The starting design was a helical minibinder of 72 residues, with its second and third helices resting against a bacterial S-adenosylmethionine decarboxylase proenzyme. All structures and binding outcomes described here were computed predictions, not measurements.

Target sequence: MSIGIHVLGELYGIDRQTLSYVENIEPRIWKVVQECHLNVLTSAFHQFQPVGVTGFFLLAESHLSLHTWPEKSCLALDVFSCGSAEQAVRAFDAIVRELAPTEVDRRILDRGRLWTSRAVSSSAPYRVVGEACGRS

Starting binder sequence: NLILRAQKRGLKKAKRAYAALGIEHEELETLIHRMGSVVKNYATASAGMRRYFTKKFKKIYRKAMRIVRRLQ

Predicted starting complex, target first:
Amino acid sequence: MSIGIHVLGELYGIDRQTLSYVENIEPRIWKVVQECHLNVLTSAFHQFQPVGVTGFFLLAESHLSLHTWPEKSCLALDVFSCGSAEQAVRAFDAIVRELAPTEVDRRILDRGRLWTSRAVSSSAPYRVVGEACGRS
Amino acid sequence: NLILRAQKRGLKKAKRAYAALGIEHEELETLIHRMGSVVKNYATASAGMRRYFTKKFKKIYRKAMRIVRRLQ
């Protein structure tokens, strides 16, 4: 059983002004969070100069983070839930509907699943060094 | 709406003050754009979101005018 579900994605073709300033994007995300009945513990948003925003919502059983590239009309969205996979997917998709991108790349990752890892060896714990560096 | 009108006056004052400096200042330009976003969004916002925008405008305006004062 996984410890949680991570829904990751890039939203393309969003209006540049929406992505440029905290006061254009934060309220839109708050609206979705409230409509999905998510319990917000805290949130923070940061304004880059001259444009661009990064921010997060810490939720009771999850978190949501985003980062914008107004110059690319792109937003990176990250929704993690340690409770319900449905909750994470629903929140992600509701943000997609709110921001109305023209294209979405979405991936869903299980976190901490034991059954998805084939045992390399069970004699001692170790990490396989260099596997992700493209030595194929 | 008295709050919206005050925000519009404050934005206009900040724009005039910035123009009078006769310089380029990236942070101040960003703050002025953010105030513009607040004014635009406040006009159509719900009561709860109007409180959010009121707080944001005050904070942004205060910071913008602090920068203006320092550069004058």
């Amino acid at each position: 059983m996984s410890i949680g579900i991570h829904v990751l994605g890039e939203l393309y073709g969003i209006d540049r002004q929406t992505l440029s300033y905290v006061e254009n994007i934060e309220p839109r995300i708050w609206k979705v969070v409230q409509e999905c009945h998510l319990n917000v513990l805290t949130s923070a948003f940061h304004q880059f100069q001259p444009v661009g925003v990064t921010g997060f919502f810490l939720l009771a059983e999850s978190h949501l983070s985003l980062h914008t590239w107004p110059e690319k009309s792109c937003l990176a969205l990250d929704v993690f839930s340690c409770g319900s996979a449905e909750q994470a997917v629903r929140a992600f998709d509701a943000i997609v509907r709110e921001l109305a991108p023209t294209e979405v790349d979405r991936r869903i990752l299980d976190r901490g699943r034991l059954w998805t890892s084939r045992a390399v060896s069970s004699s001692a714990p170790y990490r396989v060094v260099g596997e992700a560096c493209g030595r194929s | 709406n008295l709050i919206l009108r005050a925000q519009k006056r404050g934005l206009k004052k900040a724009k005039r003050a910035y123009a009078a400096l006769g310089i380029e200042h990236e942070e101040l330009e960003t703050l002025i754009h953010r105030m513009g976003s607040v004014v635009k969004n406040y006009a159509t916002a719900s009561a709860g979101m109007r409180r959010y925008f009121t707080k944001k405008f005050k904070k942004i305006y205060r910071k913008a005018m602090r920068i203006v004062r320092r550069l004058q």

Binder helix 2 ran from the target's Gln47, Gln49 and Pro50, past Tyr21, to Glu23 and Asn24. Helix 3 lay against the target helix carrying Glu23, Glu26 and Pro27, so the two binder helices met around target Glu23. Each design was made from, and compared with, the best one so far, called the reference.

## Design 1: E26F/N41M

Binder Glu26 lay against target Gln49 and Pro50, while binder Asn41 hydrogen-bonded to target Asn24 and the Glu23 backbone. Once E26F/N41M was introduced, the binder was predicted to bind far more loosely, and the starting design remained the reference. No reliable pose emerged. Methionine could not replace the amide's hydrogen bonds, and phenylalanine may have been too bulky, but the two effects were not separated.

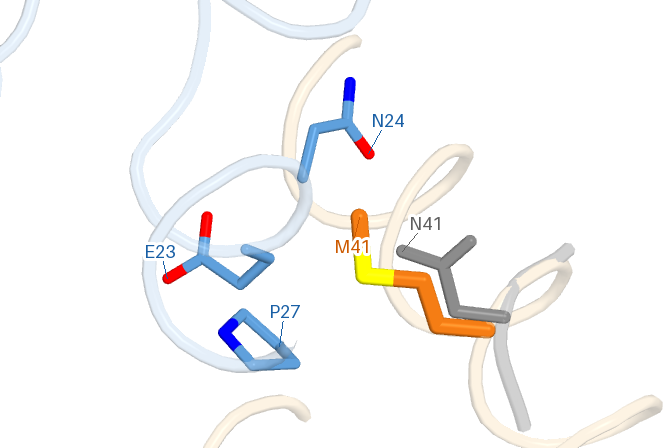
N41M overlaid on the reference pose, with the old side chain gray, the new one orange and target Glu23, Asn24 and Pro27 blue. These views use one predicted model apiece and draw its polar contacts as dashes; the description keeps to bonds found in a majority of the models.

## Design 2: I60L

Ile60, on binder helix 3, touched target Glu23. In the presence of I60L, predicted binding appeared enhanced, and this design became the reference. Leucine touched the same residue, so the contacts did not explain the gain. Branching farther from the backbone may have given a better fit against the glutamate's methylene groups.

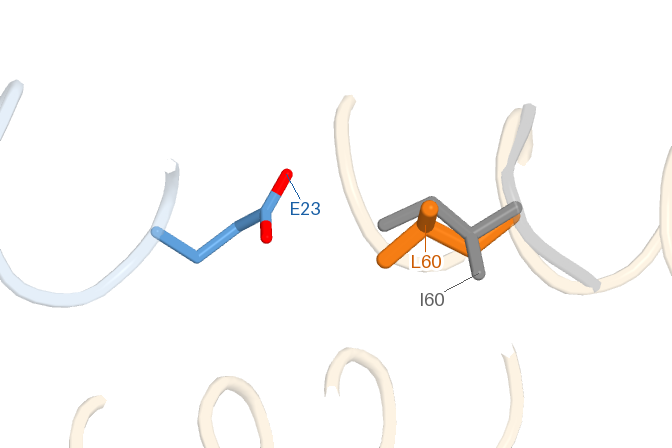
I60L beside target Glu23.

## Design 3: E26L/Y52F

Binder Glu26 contacted target Gln49 and Pro50. Binder Tyr52 rested on target Glu26 and Pro27 and hydrogen-bonded to that glutamate. For mutant E26L/Y52F, computed binding was greatly diminished, and the pair was dropped. The binder could not be placed with confidence. Removing the tyrosine hydroxyl without adding contact surface was one possible cause.

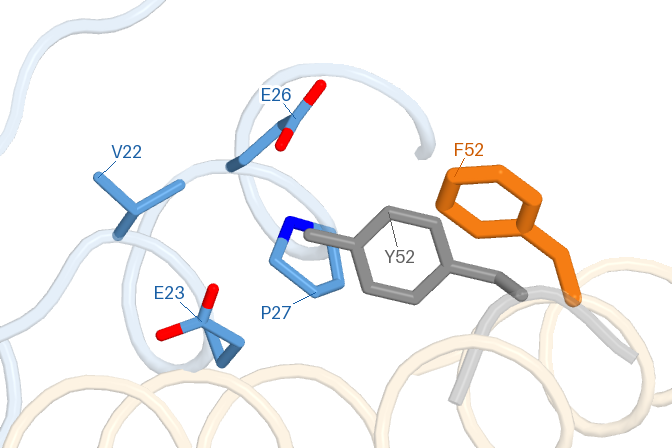
Y52F overlaid on the reference pose near target Glu23, Glu26 and Pro27.

## Design 4: E26L/H33N

Binder Glu26, beside target Gln49 and Pro50, was now changed along with binder His33, which leaned on target Tyr21. Once E26L/H33N was in place, the binder was predicted to bind more tightly, and both changes were carried forward.

Both new side chains kept their predecessors' partners. Binder Glu27 reached target Gln49 and binder Thr30 reached target Pro50, although hydrogen bonds to target Gln49 and the Glu23 backbone were lost. Leucine plausibly suited the nonpolar proline ring, but neither change could be credited alone. Its acceptance here cast suspicion on Y52F in design 3.

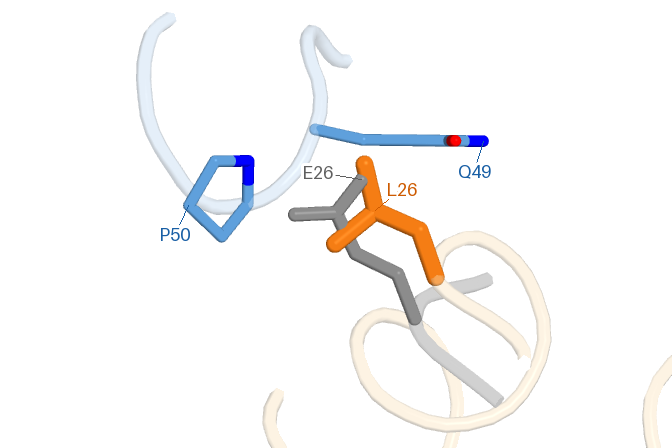
E26L beside target Gln49 and Pro50.

## Design 5: E27I

Binder Glu27 had just come into contact with target Gln49. With E27I present, modelled binding appeared sharply diminished, and glutamate was retained. There was no dependable pose to inspect. A stiff, nonpolar side chain was probably a poor substitute for a flexible, polar one beside the glutamine amide.

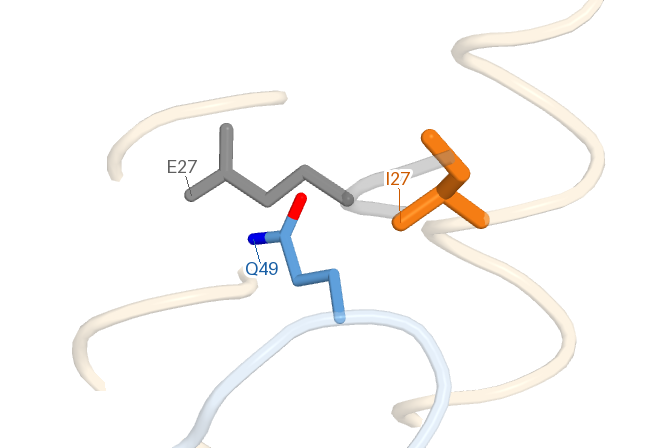
E27I overlaid on the reference pose near target Gln49.

## Design 6: L26I

Binder Leu26 sat against target Gln49 and Pro50. For mutant L26I, predicted binding was greatly diminished, so leucine stayed. No convincing complex formed in the model. Because the two residues are isomers, shape seemed to matter more than hydrophobicity: isoleucine branches next to the backbone, which may have suited the helix or the target loop less well.

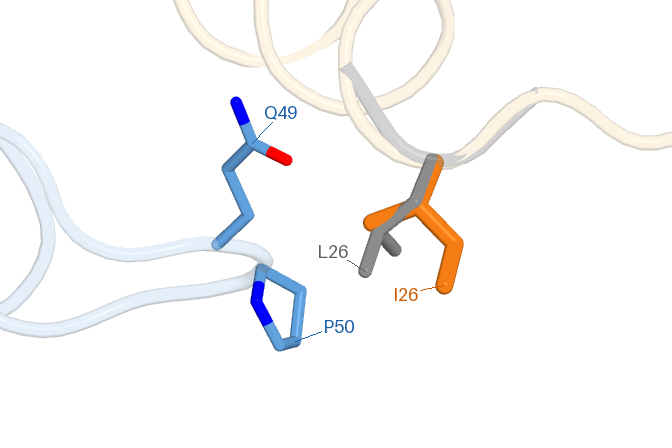
L26I overlaid on the reference pose near target Gln49 and Pro50.

## Design 7: N33Q/R34I

Binder Asn33 and Arg34 both touched target Tyr21. The arginine also formed a salt bridge with target Glu23 and a hydrogen bond with target Gln47. Once N33Q/R34I was made, the binder was expected to bind far more loosely, and the reference stood. Its placement was uncertain. Isoleucine could supply neither of arginine's polar interactions, a likely cost, though the longer amide at position 33 may have contributed.

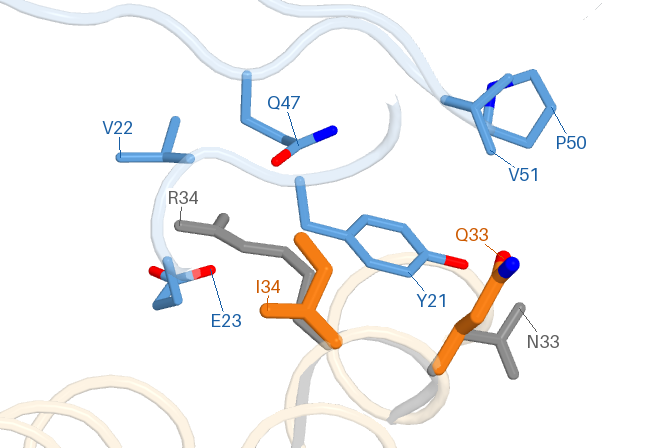
N33Q/R34I overlaid on the reference pose near target Tyr21, Glu23, Gln47 and Pro50.

## Design 8: R34Y/Y52G

Binder Arg34 spanned target Tyr21, Glu23 and Gln47, while binder Tyr52 engaged target Glu26 and Pro27. In the presence of R34Y/Y52G, computed binding appeared severely diminished, and neither change was kept. No trustworthy pose was found. Both helices probably suffered, one losing a positive charge and the other exchanging an aromatic ring for glycine, which tends to destabilize helices.

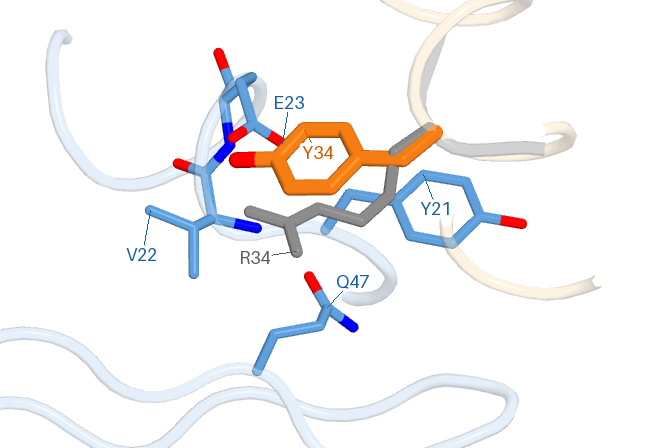
R34Y overlaid on the reference pose near target Tyr21, Glu23 and Gln47.

## Design 9: F53Y/K56L

Binder Phe53 only grazed target Glu23. Binder Lys56 lay along that residue and formed a salt bridge with target Glu26. For mutant F53Y/K56L, predicted binding was much diminished, and the pair was discarded.

The new tyrosine hydrogen-bonded to the backbone of target Glu23, and the leucine still touched that glutamate, but the salt bridge was gone. The added hydrogen bond apparently did not make up for losing a positive charge beside two acidic residues.

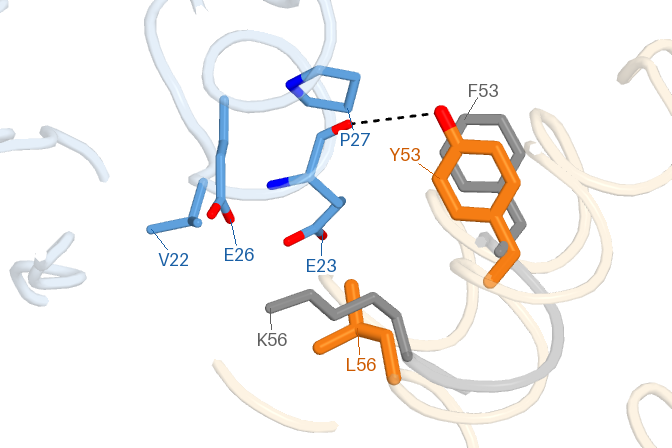
F53Y/K56L beside target Glu23, Glu26 and Pro27.

## Design 10: R34L/F53Y

Binder Arg34 contacted target Tyr21 and Gln47 and paired with target Glu23, which binder Phe53 merely brushed. Once R34L/F53Y was introduced, the binder was predicted to hold the target far more loosely, leaving the reference unchanged. The pose was unresolved. Every replacement of Arg34 so far had fared badly, suggesting a need for its charge and reach, although each had come with a second change.

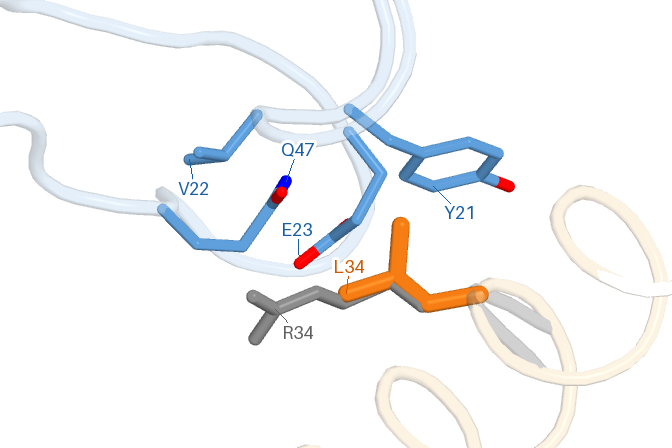
R34L overlaid on the reference pose near target Tyr21, Glu23 and Gln47.

## Design 11: N41A/F53L

Binder Asn41 hydrogen-bonded to target Asn24, and binder Phe53 made only glancing contact with target Glu23. With N41A/F53L present, modelled binding appeared greatly diminished, and both changes were rejected. No reliable contacts could be read. Alanine's side chain could not keep the hydrogen bond, and losing the phenylalanine ring may also have disturbed packing within the binder.

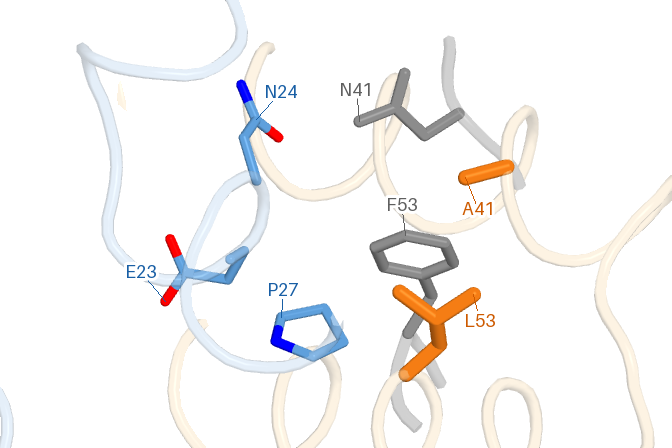
N41A/F53L overlaid on the reference pose near target Glu23, Asn24 and Pro27.

## Design 12: N41D/K56Q

Binder Asn41 bonded to target Asn24, while binder Lys56 touched target Glu23 and paired with target Glu26. For mutant N41D/K56Q, predicted binding was diminished, and the reference was kept.

The aspartate scarcely reached target Asn24, and the glutamine hydrogen-bonded to target Glu23 but offered no salt bridge. Binder Leu26 and Glu27 also lost contact with the target loop. Both changes made the binder more negative, which probably suited this acidic surface poorly.

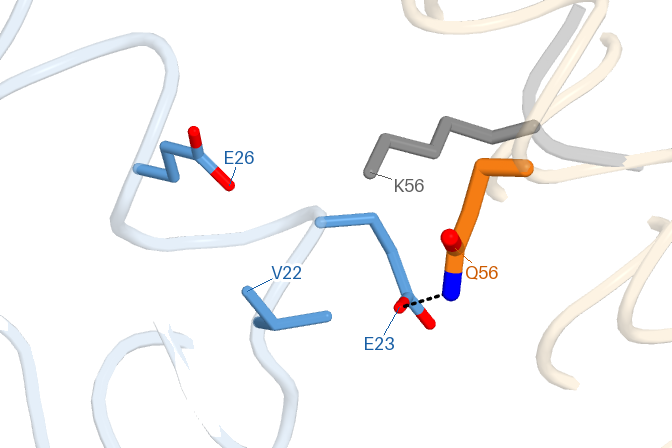
K56Q beside target Val22, Glu23 and Glu26.

## Design 13: Y52W/K56R

Binder Tyr52 hydrogen-bonded to target Glu26 and rested on target Pro27. Binder Lys56 touched target Glu23 but formed its salt bridge with target Glu26. Once Y52W/K56R was in place, the binder was predicted to bind more tightly, and this became the reference.

Tryptophan spread over target Glu23, Glu26 and Pro27, and arginine formed salt bridges with both glutamates. Binder Asn33 gained a hydrogen bond to target Tyr21, and binder Asn41 regained its bond to the target's Glu23 backbone. Together, the larger ring and the broad guanidinium group seemed to outweigh the lost tyrosine hydrogen bond.

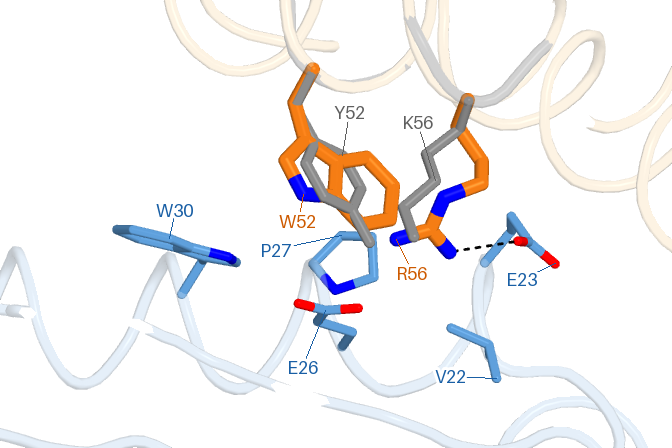
Y52W/K56R near target Glu23, Glu26, Pro27 and Trp30, with the previous binder overlaid on the new pose.

## Design 14: W52Y/K55R

Binder Trp52 covered target Glu23, Glu26 and Pro27, whereas binder Lys55 had no lasting target contact. In the presence of W52Y/K55R, predicted binding appeared essentially unaffected, and the reference stood.

Tyrosine restored the hydrogen bond to target Glu26, while binder Arg56 lost its salt bridge to that residue. Binder Arg55 found no steady partner. Gains and losses may have cancelled, suggesting that either ring could serve at position 52.

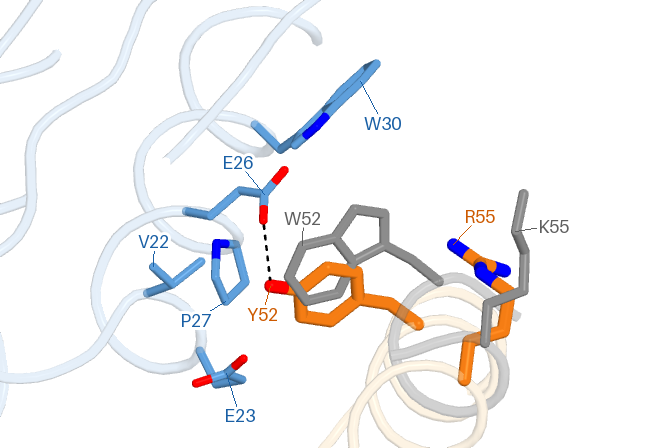
W52Y/K55R with target Glu23, Glu26, Pro27 and Trp30.

## Design 15: I67L

Ile67, near the end of binder helix 3, made no consistent contact with the target. For mutant I67L, computed binding was about preserved, and the change was not carried forward. Leucine also stayed clear of the target, which probably explained why an exchange that mattered at position 60 did little here.

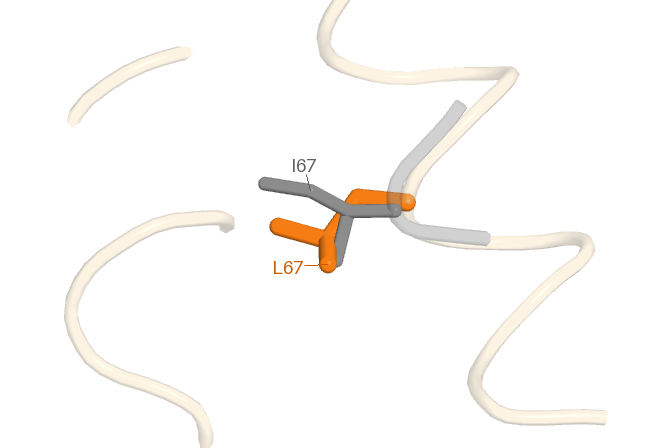
I67L, with no target residue near enough to be drawn.

## Design 16: L26A/S37G

Binder Leu26 rested on target Gln49 and Pro50, while binder Ser37 touched target Glu23 and hydrogen-bonded to target Asn24. Once L26A/S37G was made, the binder was predicted to bind much more loosely, and the pair was dropped.

Alanine only skimmed target Gln49, and glycine hardly reached target Asn24. Binder Glu27 lost its contact, and binder Asn41 its bond to the target backbone. Trimming both side chains probably loosened helix 2 at two separate points.

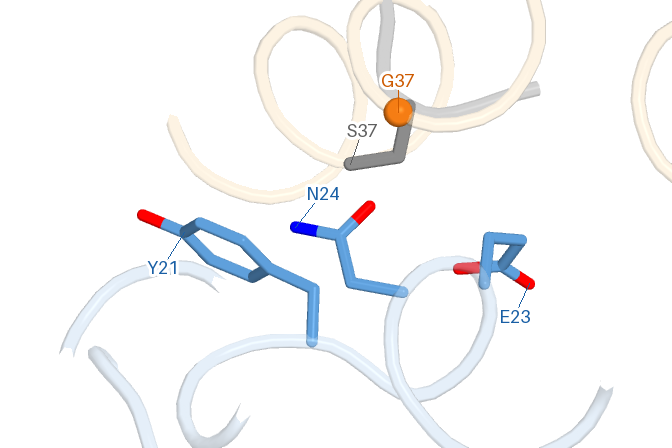
S37G beside target Tyr21, Glu23 and Asn24.

## Design 17: G48A/W52Y

Binder Gly48 had no regular target partner, and binder Trp52 lay across target Glu23, Glu26 and Pro27. With G48A/W52Y present, modelled binding appeared strongly diminished, and neither change was kept. The binder found no well-defined position. Since tyrosine had been tolerated in design 14, suspicion fell on alanine, whose methyl group may have crowded a tight space, but G48A was not tested alone.

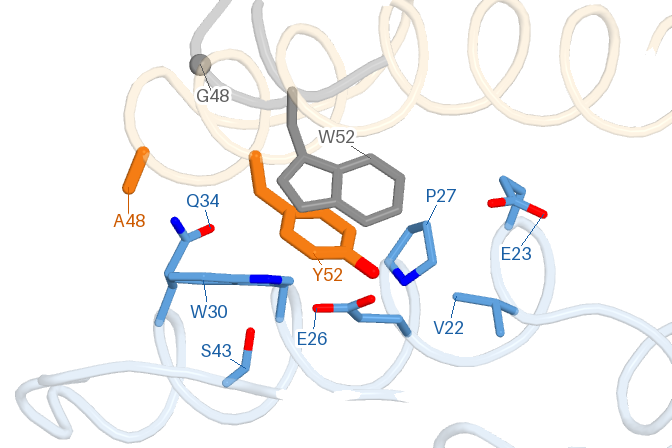
G48A/W52Y overlaid on the reference pose near target Glu26, Pro27, Trp30 and Gln34.

## Design 18: M49N

Binder Met49 nestled against target Pro27 and Trp30. For mutant M49N, predicted binding was diminished, and methionine stayed. Asparagine made no persistent target contact, probably because it was too short and polar to cover these two rings.

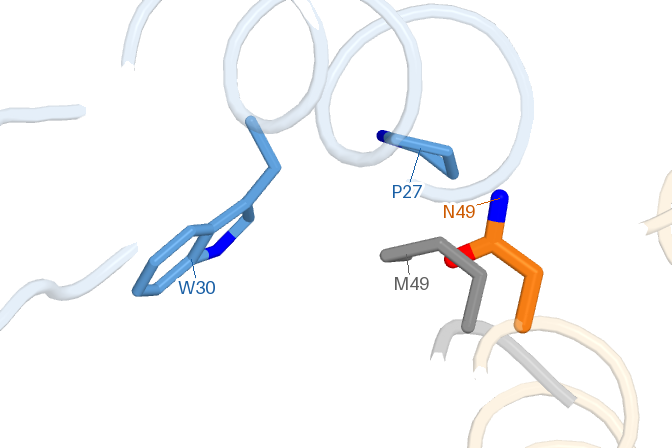
M49N beside target Pro27 and Trp30.

## The resulting binder

Design 13 was the best overall. It carried E26L/H33N/Y52W/K56R/I60L and was predicted to bind far better than the starting design, with a confidently modelled interface.

Final binder sequence: NLILRAQKRGLKKAKRAYAALGIEHLELETLINRMGSVVKNYATASAGMRRWFTKRFKKLYRKAMRIVRRLQ

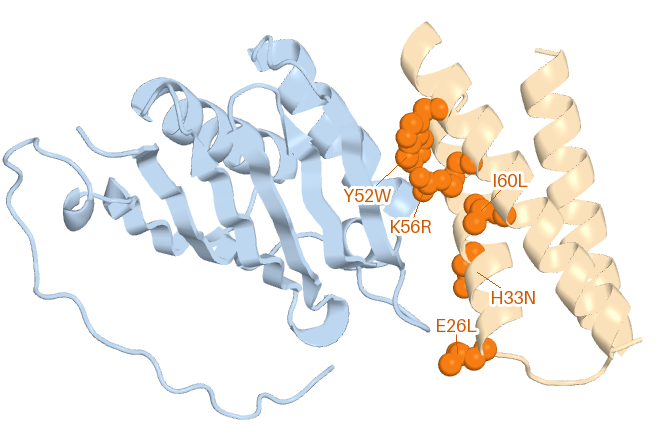
The whole final complex, with the target pale blue, the binder pale orange and the side chains changed from the start as orange spheres.

The predictions favored positive charge facing target Glu23 and Glu26, supplied by binder Arg34 and Arg56. Around these, they favored small, neutral hydrogen-bonding side chains: binder Asn33 at target Tyr21, and binder Ser37 and Asn41 at target Asn24. The preferred packing came from leucine at binder position 26 against target Pro50, leucine at 60 against target Glu23, methionine at 49 over target Pro27 and Trp30, and tryptophan or tyrosine at 52.

Single changes argued against isoleucine at binder positions 26, 27 and 60, and against a short polar residue at 49. Less directly, paired changes argued against removing the positive charges at 34 and 56, replacing Asn41 or Phe53, shrinking the side chains at 26, 37 or 52, and enlarging Gly48.